# Fitting a helical minibinder to a DUF488 family protein

How can a binder cover greasy side chains while accommodating the charges around them? This site on a DUF488 family protein from Senegalia massiliensis poses that problem, with leucines, an alanine and a tyrosine lying among acidic residues and lysines.

Target sequence: MSLLGKIVEFKKRVKSKGTIYIADNTNYLSVKADLYLLCKPYTDSLPKNSALAKELSPSLELYLLKQAKLSKAIFKTDFKEFKEKYLRELQNRIDSINAINDIKHMLNQNNTICLFDNCKLEEYCHLNILGELFQDKGYKVQYIKSKE

Starting minibinder, 65 residues: SAEQEEQLRTLDRVLKRLYEEETKEEVYEALRINKPIMLEIAGDDPGFRRGVLRVIDKYQRKVDQ

Co-folded model of the target and the binder:
Amino acid sequence: MSLLGKIVEFKKRVKSKGTIYIADNTNYLSVKADLYLLCKPYTDSLPKNSALAKELSPSLELYLLKQAKLSKAIFKTDFKEFKEKYLRELQNRIDSINAINDIKHMLNQNNTICLFDNCKLEEYCHLNILGELFQDKGYKVQYIKSKE
Amino acid sequence: SAEQEEQLRTLDRVLKRLYEEETKEEVYEALRINKPIMLEIAGDDPGFRRGVLRVIDKYQRKVDQ
């Protein structure tokens, strides 16, 4: 087996990838994580032990549009459009591309990261889109239930 | 500041789009939900707060017509 083949085999055996936790403002500290990221396009004050991750968040424009539309009964169609626009923003903003790659590096080194925000409806939250994005990349994602 | 001006323009763009494309009821809901969000962003800055209220009032009057 070549040296490159041994390096690849070793990486597979030490493949203890970290976990993404998806939480809200009331429960994000219920898990022990190496990093707690508020995934919101703004904040007037940071929650305890957290950092603001605008780079993982919808633009303010998309965020304000989402909040208005998700308070009405037509969630499924509007959320599909929101998801497409949000993913496009993440793919086209260099800071977002860099943030996603940095998180992947941290997870590959067995770190744990908690992503959180207070979405109005849990099933129609941009955090679910982030969770799916990392899950599709092969990372473990755990959703923390409210009031547990 | 330039960031504050951009945030006010963002609010105006969002409300303009909703006013042009959505029902009157959806615009009223957008005004109700987005006003406290923008005032939270403005914090204690009186100029920025007045700017937010001016944009909100602009679209409130349009929808009331």

The binder's first helix runs along target L60, E61, L64 and L65, and its second reaches from target K72 to Y42 and D44. Each step mutates the working design, the best so far, and is compared with it. All structures and outcomes are computed rather than measured, and may be mistaken.

## 1. What does A30Q do in the second helix?

The modelled interface deteriorates sharply. Binder A30 only grazes target A68, whereas glutamine presses against it and hydrogen-bonds to its backbone. Contacts with target S71, L64 and D44 are lost elsewhere, suggesting that the longer side chain displaces the helix. Alanine stays.

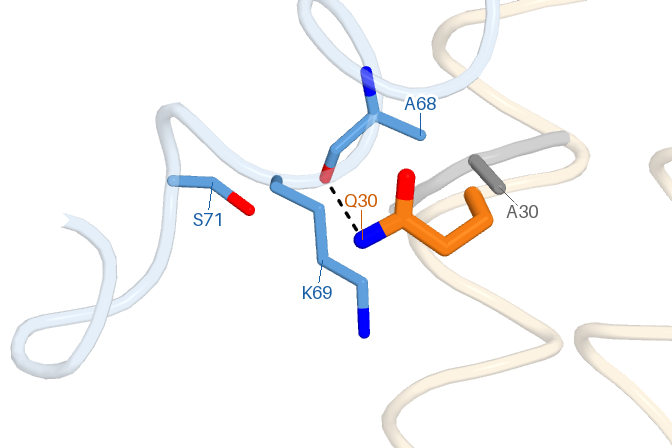
A30Q beside target A68, K69 and S71, with the old side chain gray, the new one orange and target residues blue. These views use one predicted model apiece and draw its polar contacts as dashes; a bond that most other predictions lack is treated as absent in the text.

## 2. How does an aromatic ring, A30Y, fare there?

It is predicted to destabilize the complex greatly and is discarded. The variant cannot be placed reliably on the target. Together with the glutamine result, this suggests little spare room opposite target A68.

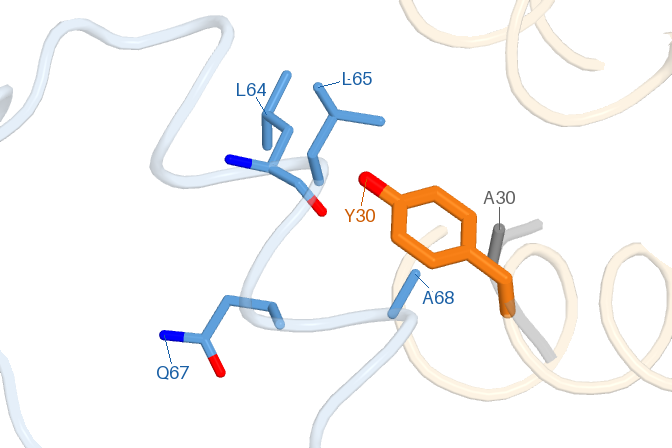
A30Y laid onto the earlier design's pose, near target L64, L65, Q67 and A68.

## 3. What follows from removing two negative charges with E3W/E29Q?

The modelled interaction is about as strong as before, and neither mutation is kept. In the first helix, binder W3 gives up the salt bridge to target K54 and finds no lasting partner. In the second, Q29 still hydrogen-bonds to target S71 and adds a bond to the A68 backbone. The changes may be minor, or they may cancel.

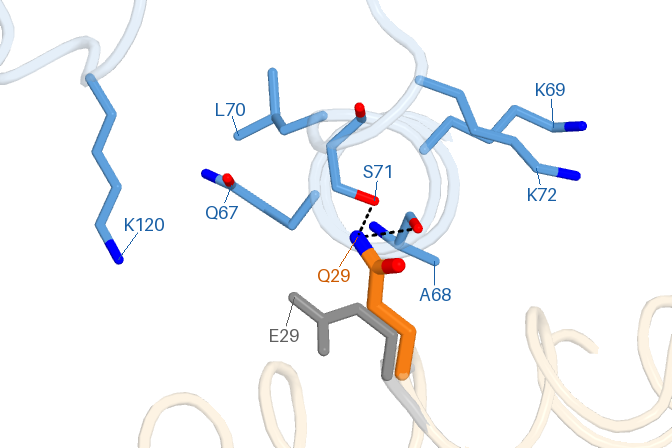
E29Q with target residues including A68, S71 and K72.

## 4. How does the second helix respond to E29W/I41T?

The modelled interaction gets much weaker, so both are dropped. Binder W29 lies against target S71 and K72 without the former hydrogen bond. T41 still touches target Y42 but no longer reaches L60, and binder I37 loses Y42. Poorer hydrophobic coverage is a plausible cause, though neither mutation is tested alone.

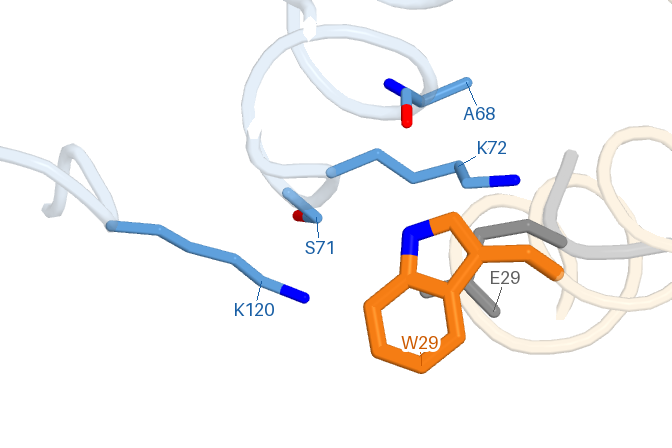
E29W near target A68, S71, K72 and K120.

## 5. What about L11R/I37T, one mutation in each helix?

The pair is predicted to destabilize the complex severely and is rejected. Binder L11 originally brushes target L64, while I37 rests on target Y42, L64 and Q67. No dependable arrangement emerges for the variant, but either polar replacement could disrupt this nonpolar cluster.

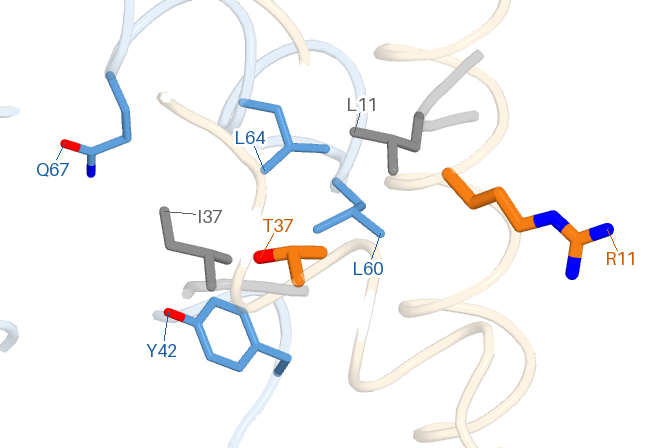
L11R/I37T laid onto the earlier design's pose, with target Y42, L60, L64 and Q67.

## 6. What happens when L11T/L18R replaces two first-helix leucines?

The modelled interface deteriorates greatly, and both leucines stay. Binder L18 normally sits against target L65, with L11 at the edge of target L64. The variant's position is uncertain. Arginine may be unwelcome beside a leucine, or threonine may loosen the binder's own packing.

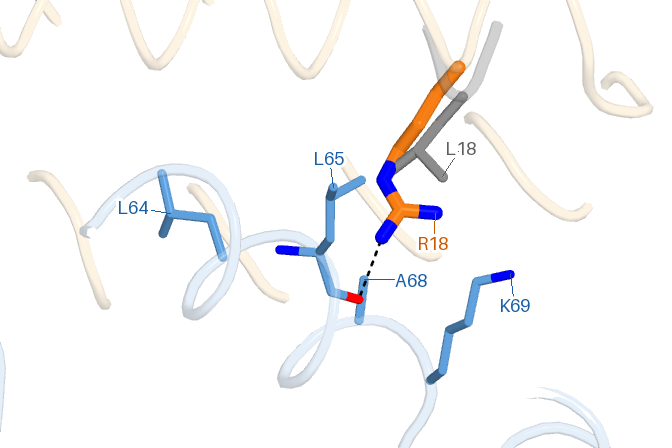
L18R near target L64, L65, A68 and K69.

## 7. What is the effect of V14P in the first helix?

A large destabilization of the complex is predicted, so valine remains. Binder V14 nestles among target E61, L64 and L65, whereas the proline variant has no trustworthy placement. Proline lacks the backbone amide hydrogen that a helix uses, and probably distorts this central stretch.

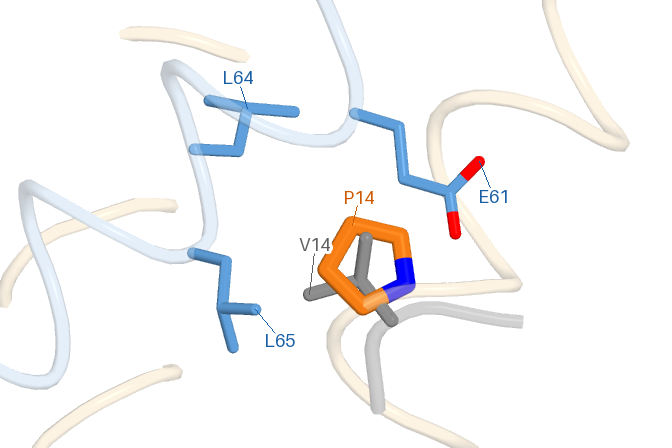
V14P opposite target E61, L64 and L65.

## 8. Does M38S change the picture?

Yes, the modelled interaction becomes far weaker, and serine is not adopted. From the second helix, binder M38 reaches target L64. The variant's contacts cannot be assigned, but a short, polar side chain is unlikely to replace methionine's hydrophobic cover.

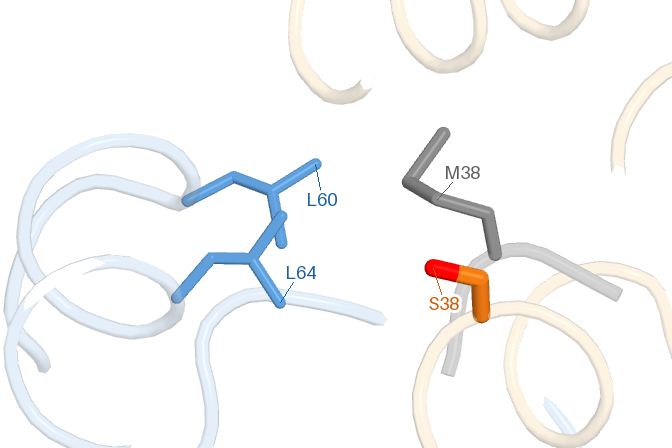
M38S with target L60 and L64.

## 9. Where does L11V/E25N lead?

The modelled interface deteriorates, leaving the working design as it is. Binder V11 skims target L64 just as leucine does, while N25 in the second helix loses a faint contact with target K72. The first helix gains packing, but the second loses contacts with target S71 and Q67. That trade may be unfavorable, and either mutation could cause it.

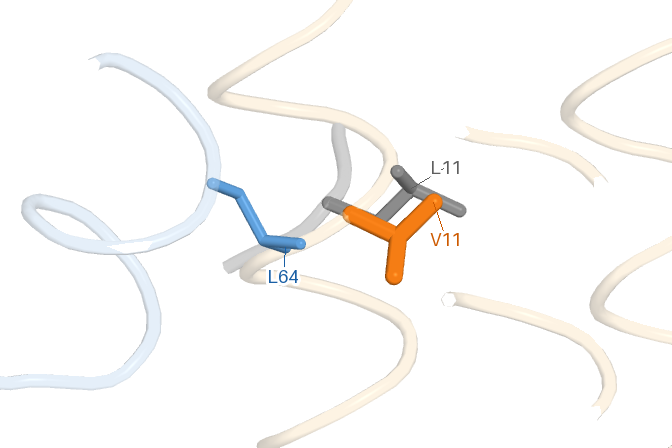
L11V beside target L64.

## 10. What comes of exchanging positive residues with R13K?

The predicted stability of the complex is essentially unchanged. Lysine preserves the first helix's salt bridge to target E61 and also lies against that residue, while binder R17 gains contact with target L65. Either positive side chain seems to serve, and arginine is retained.

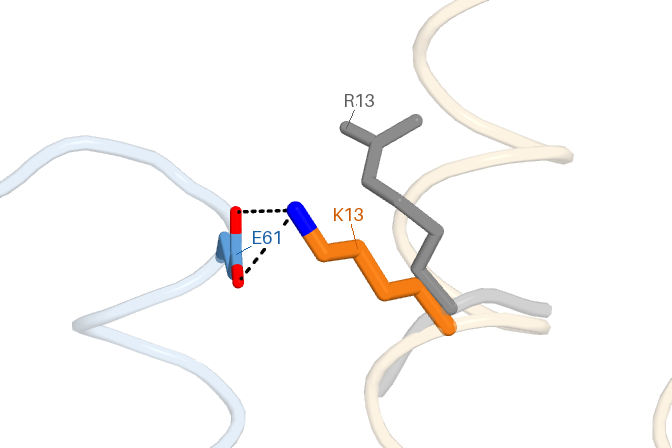
R13K facing target E61.

## 11. How does adding a charge with Q7E play out?

The modelled interface holds steady. Both side chains rest on target L60 from the first helix, probably through the methylene groups they share, which would leave the tip less important. The working design keeps glutamine.

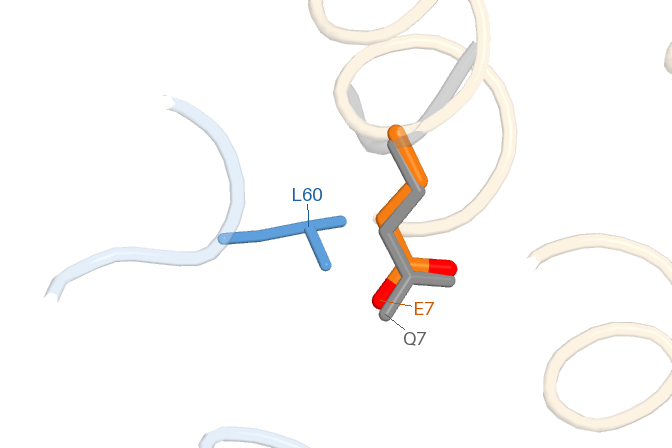
Q7E next to target L60.

## 12. What does Y28R/E40K bring to the second helix?

The modelled interface improves, and both mutations enter the working design. Binder E40 touches target Y42 and D44, putting two negative charges close together. Lysine keeps the D44 contact without that repulsion, although it leaves Y42 and forms no salt bridge. Charge relief is a likely explanation, since binder position 28 has no lasting target contact before or after, but an indirect contribution from Y28R remains possible.

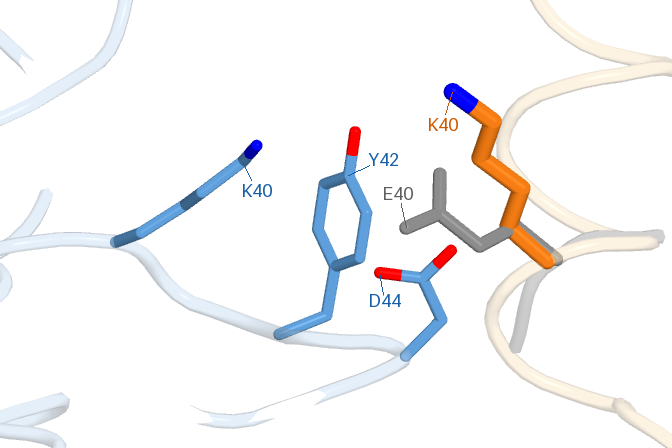
The binder's E40K near the target's Y42, D44 and its own K40.

## 13. What does E22M do in the loop between the helices?

It is predicted to stabilize the complex and is carried forward. Binder E22 gives up its salt bridge to target K69, and methionine finds no steady partner. Instead, binder E21 pairs with K69 and L18 settles against it, while binder N34 loses its hydrogen bond to the target L64 backbone. The benefit may come from the rearrangement around K69.

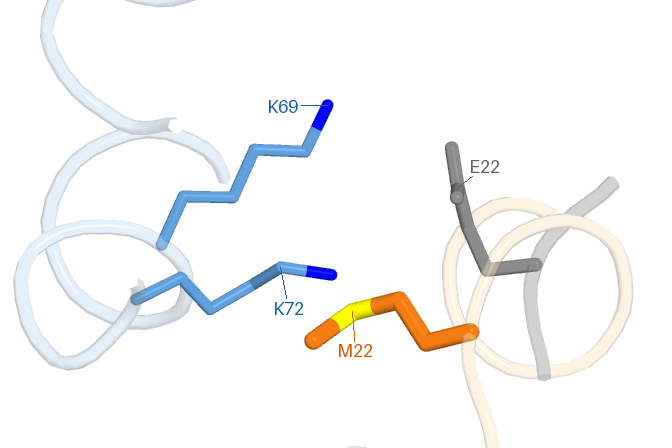
E22M with target K69 and K72.

## 14. Does T10I make a difference in the first helix?

The modelled interaction is neither clearly stronger nor weaker, so threonine stays. Both residues contact target L60 and E61. Their shared branched shape may be enough at this boundary between nonpolar and charged surface.

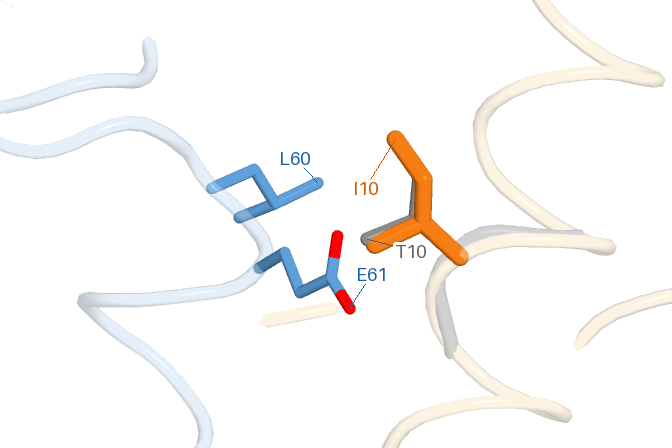
T10I against target L60 and E61.

## 15. How is E25P received in the second helix?

The modelled interface is much the same, and the mutation is not kept. Neither residue holds a target contact in this background, though binder L18 shifts from target K69 to A68. Proline is often tolerated near the start of a helix, which may explain the contrast with V14P.

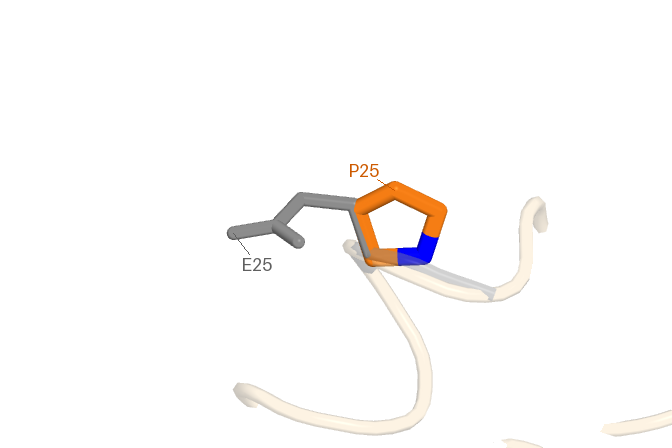
E25P, with no target residue close enough to be drawn.

## 16. What results from the shorter side chains of N34S/I37V?

The modelled interaction weakens drastically, and the pair is set aside. Binder N34 and I37 both contact target L64, and I37 also reaches target Y42 and Q67. The variant has no reliable bound arrangement. Trimming both may leave a gap, but their separate effects are unknown.

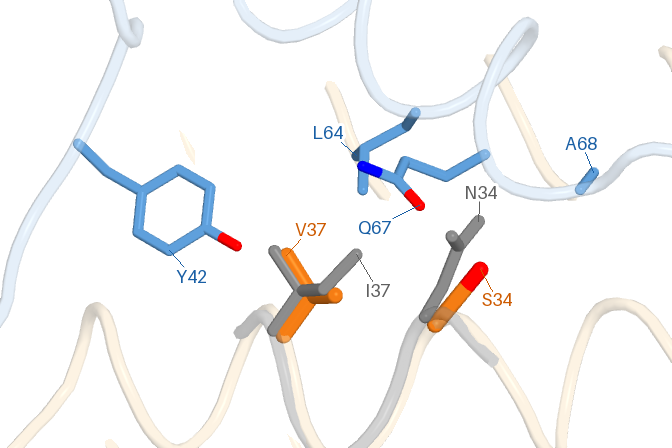
N34S/I37V near target Y42, L64, Q67 and A68.

## 17. What happens with L18Y, late in the first helix?

The complex is predicted to be strongly destabilized, so leucine remains. Tyrosine keeps the contacts with target L65 and K69, adds A68 and hydrogen-bonds to the L65 backbone. However, binder E21 loses its salt bridge to target K69, and binder M38 leaves target L64. Accommodating the ring apparently costs more than its new contacts return.

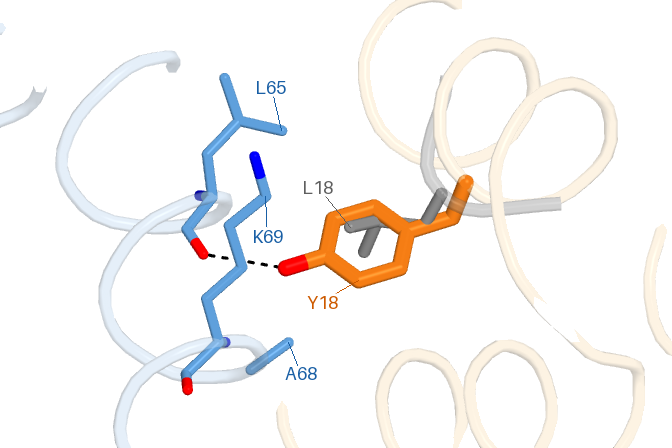
L18Y among target L65, A68 and K69.

## 18. How does N34L affect the middle of the second helix?

The modelled interaction gets stronger, and leucine joins the working design. Binder N34 lies against target L64, having already lost its hydrogen bond there. Leucine covers both target L64 and A68, although binder I37 loses its L64 contact. A nonpolar side chain of similar size plausibly suits this patch better than an amide.

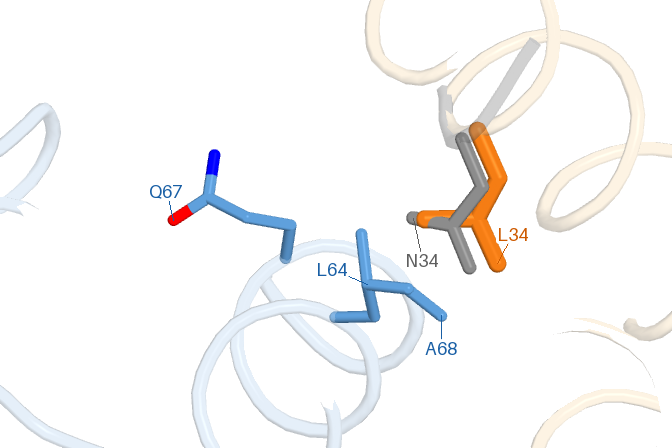
N34L beside target L64, Q67 and A68.

## Which design comes out best?

The best design carries E22M/Y28R/N34L/E40K. Its modelled interface is greatly improved over the starting one, and its placement is predicted with confidence.

Final sequence: SAEQEEQLRTLDRVLKRLYEEMTKEEVREALRILKPIMLKIAGDDPGFRRGVLRVIDKYQRKVDQ

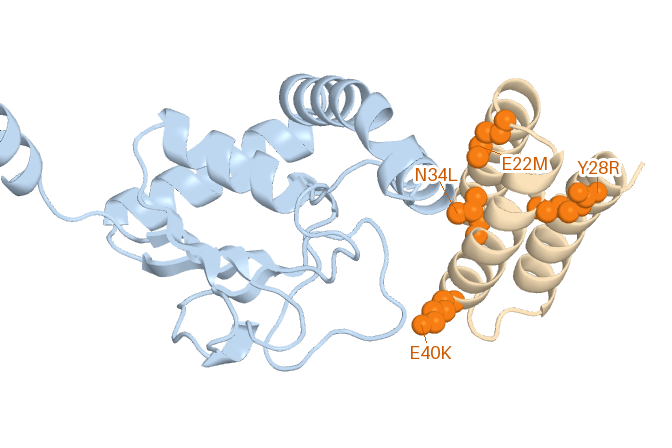
The whole final complex, with the target pale blue, the binder pale orange and side chains that differ from the start as orange spheres.

## What does this target want from a binder?

The predictions favor aliphatic cover over target L60, L64, L65 and A68, extending to Y42. Binder V14 and L18 supply it from one helix, and L34, I37, M38 and I41 from the other. Fit appears to matter as much as greasiness, with a small alanine preferred at binder position 30 and leucine over tyrosine at 18.

Around that center, they favor complementary charges: arginine or lysine at binder position 13 for target E61, R17 for target E81, and E21 for target K69. Lysine appears preferable to glutamate at binder position 40, near target D44, though that mutation comes only together with Y28R. Binder positions 7 and 10 tolerate similarly shaped replacements.

The predictions argue against bulk at binder position 30, proline at 14 and a short polar residue at 38. Paired mutations also suggest, less directly, that binder positions 11, 37 and 41 should not be made smaller or more polar.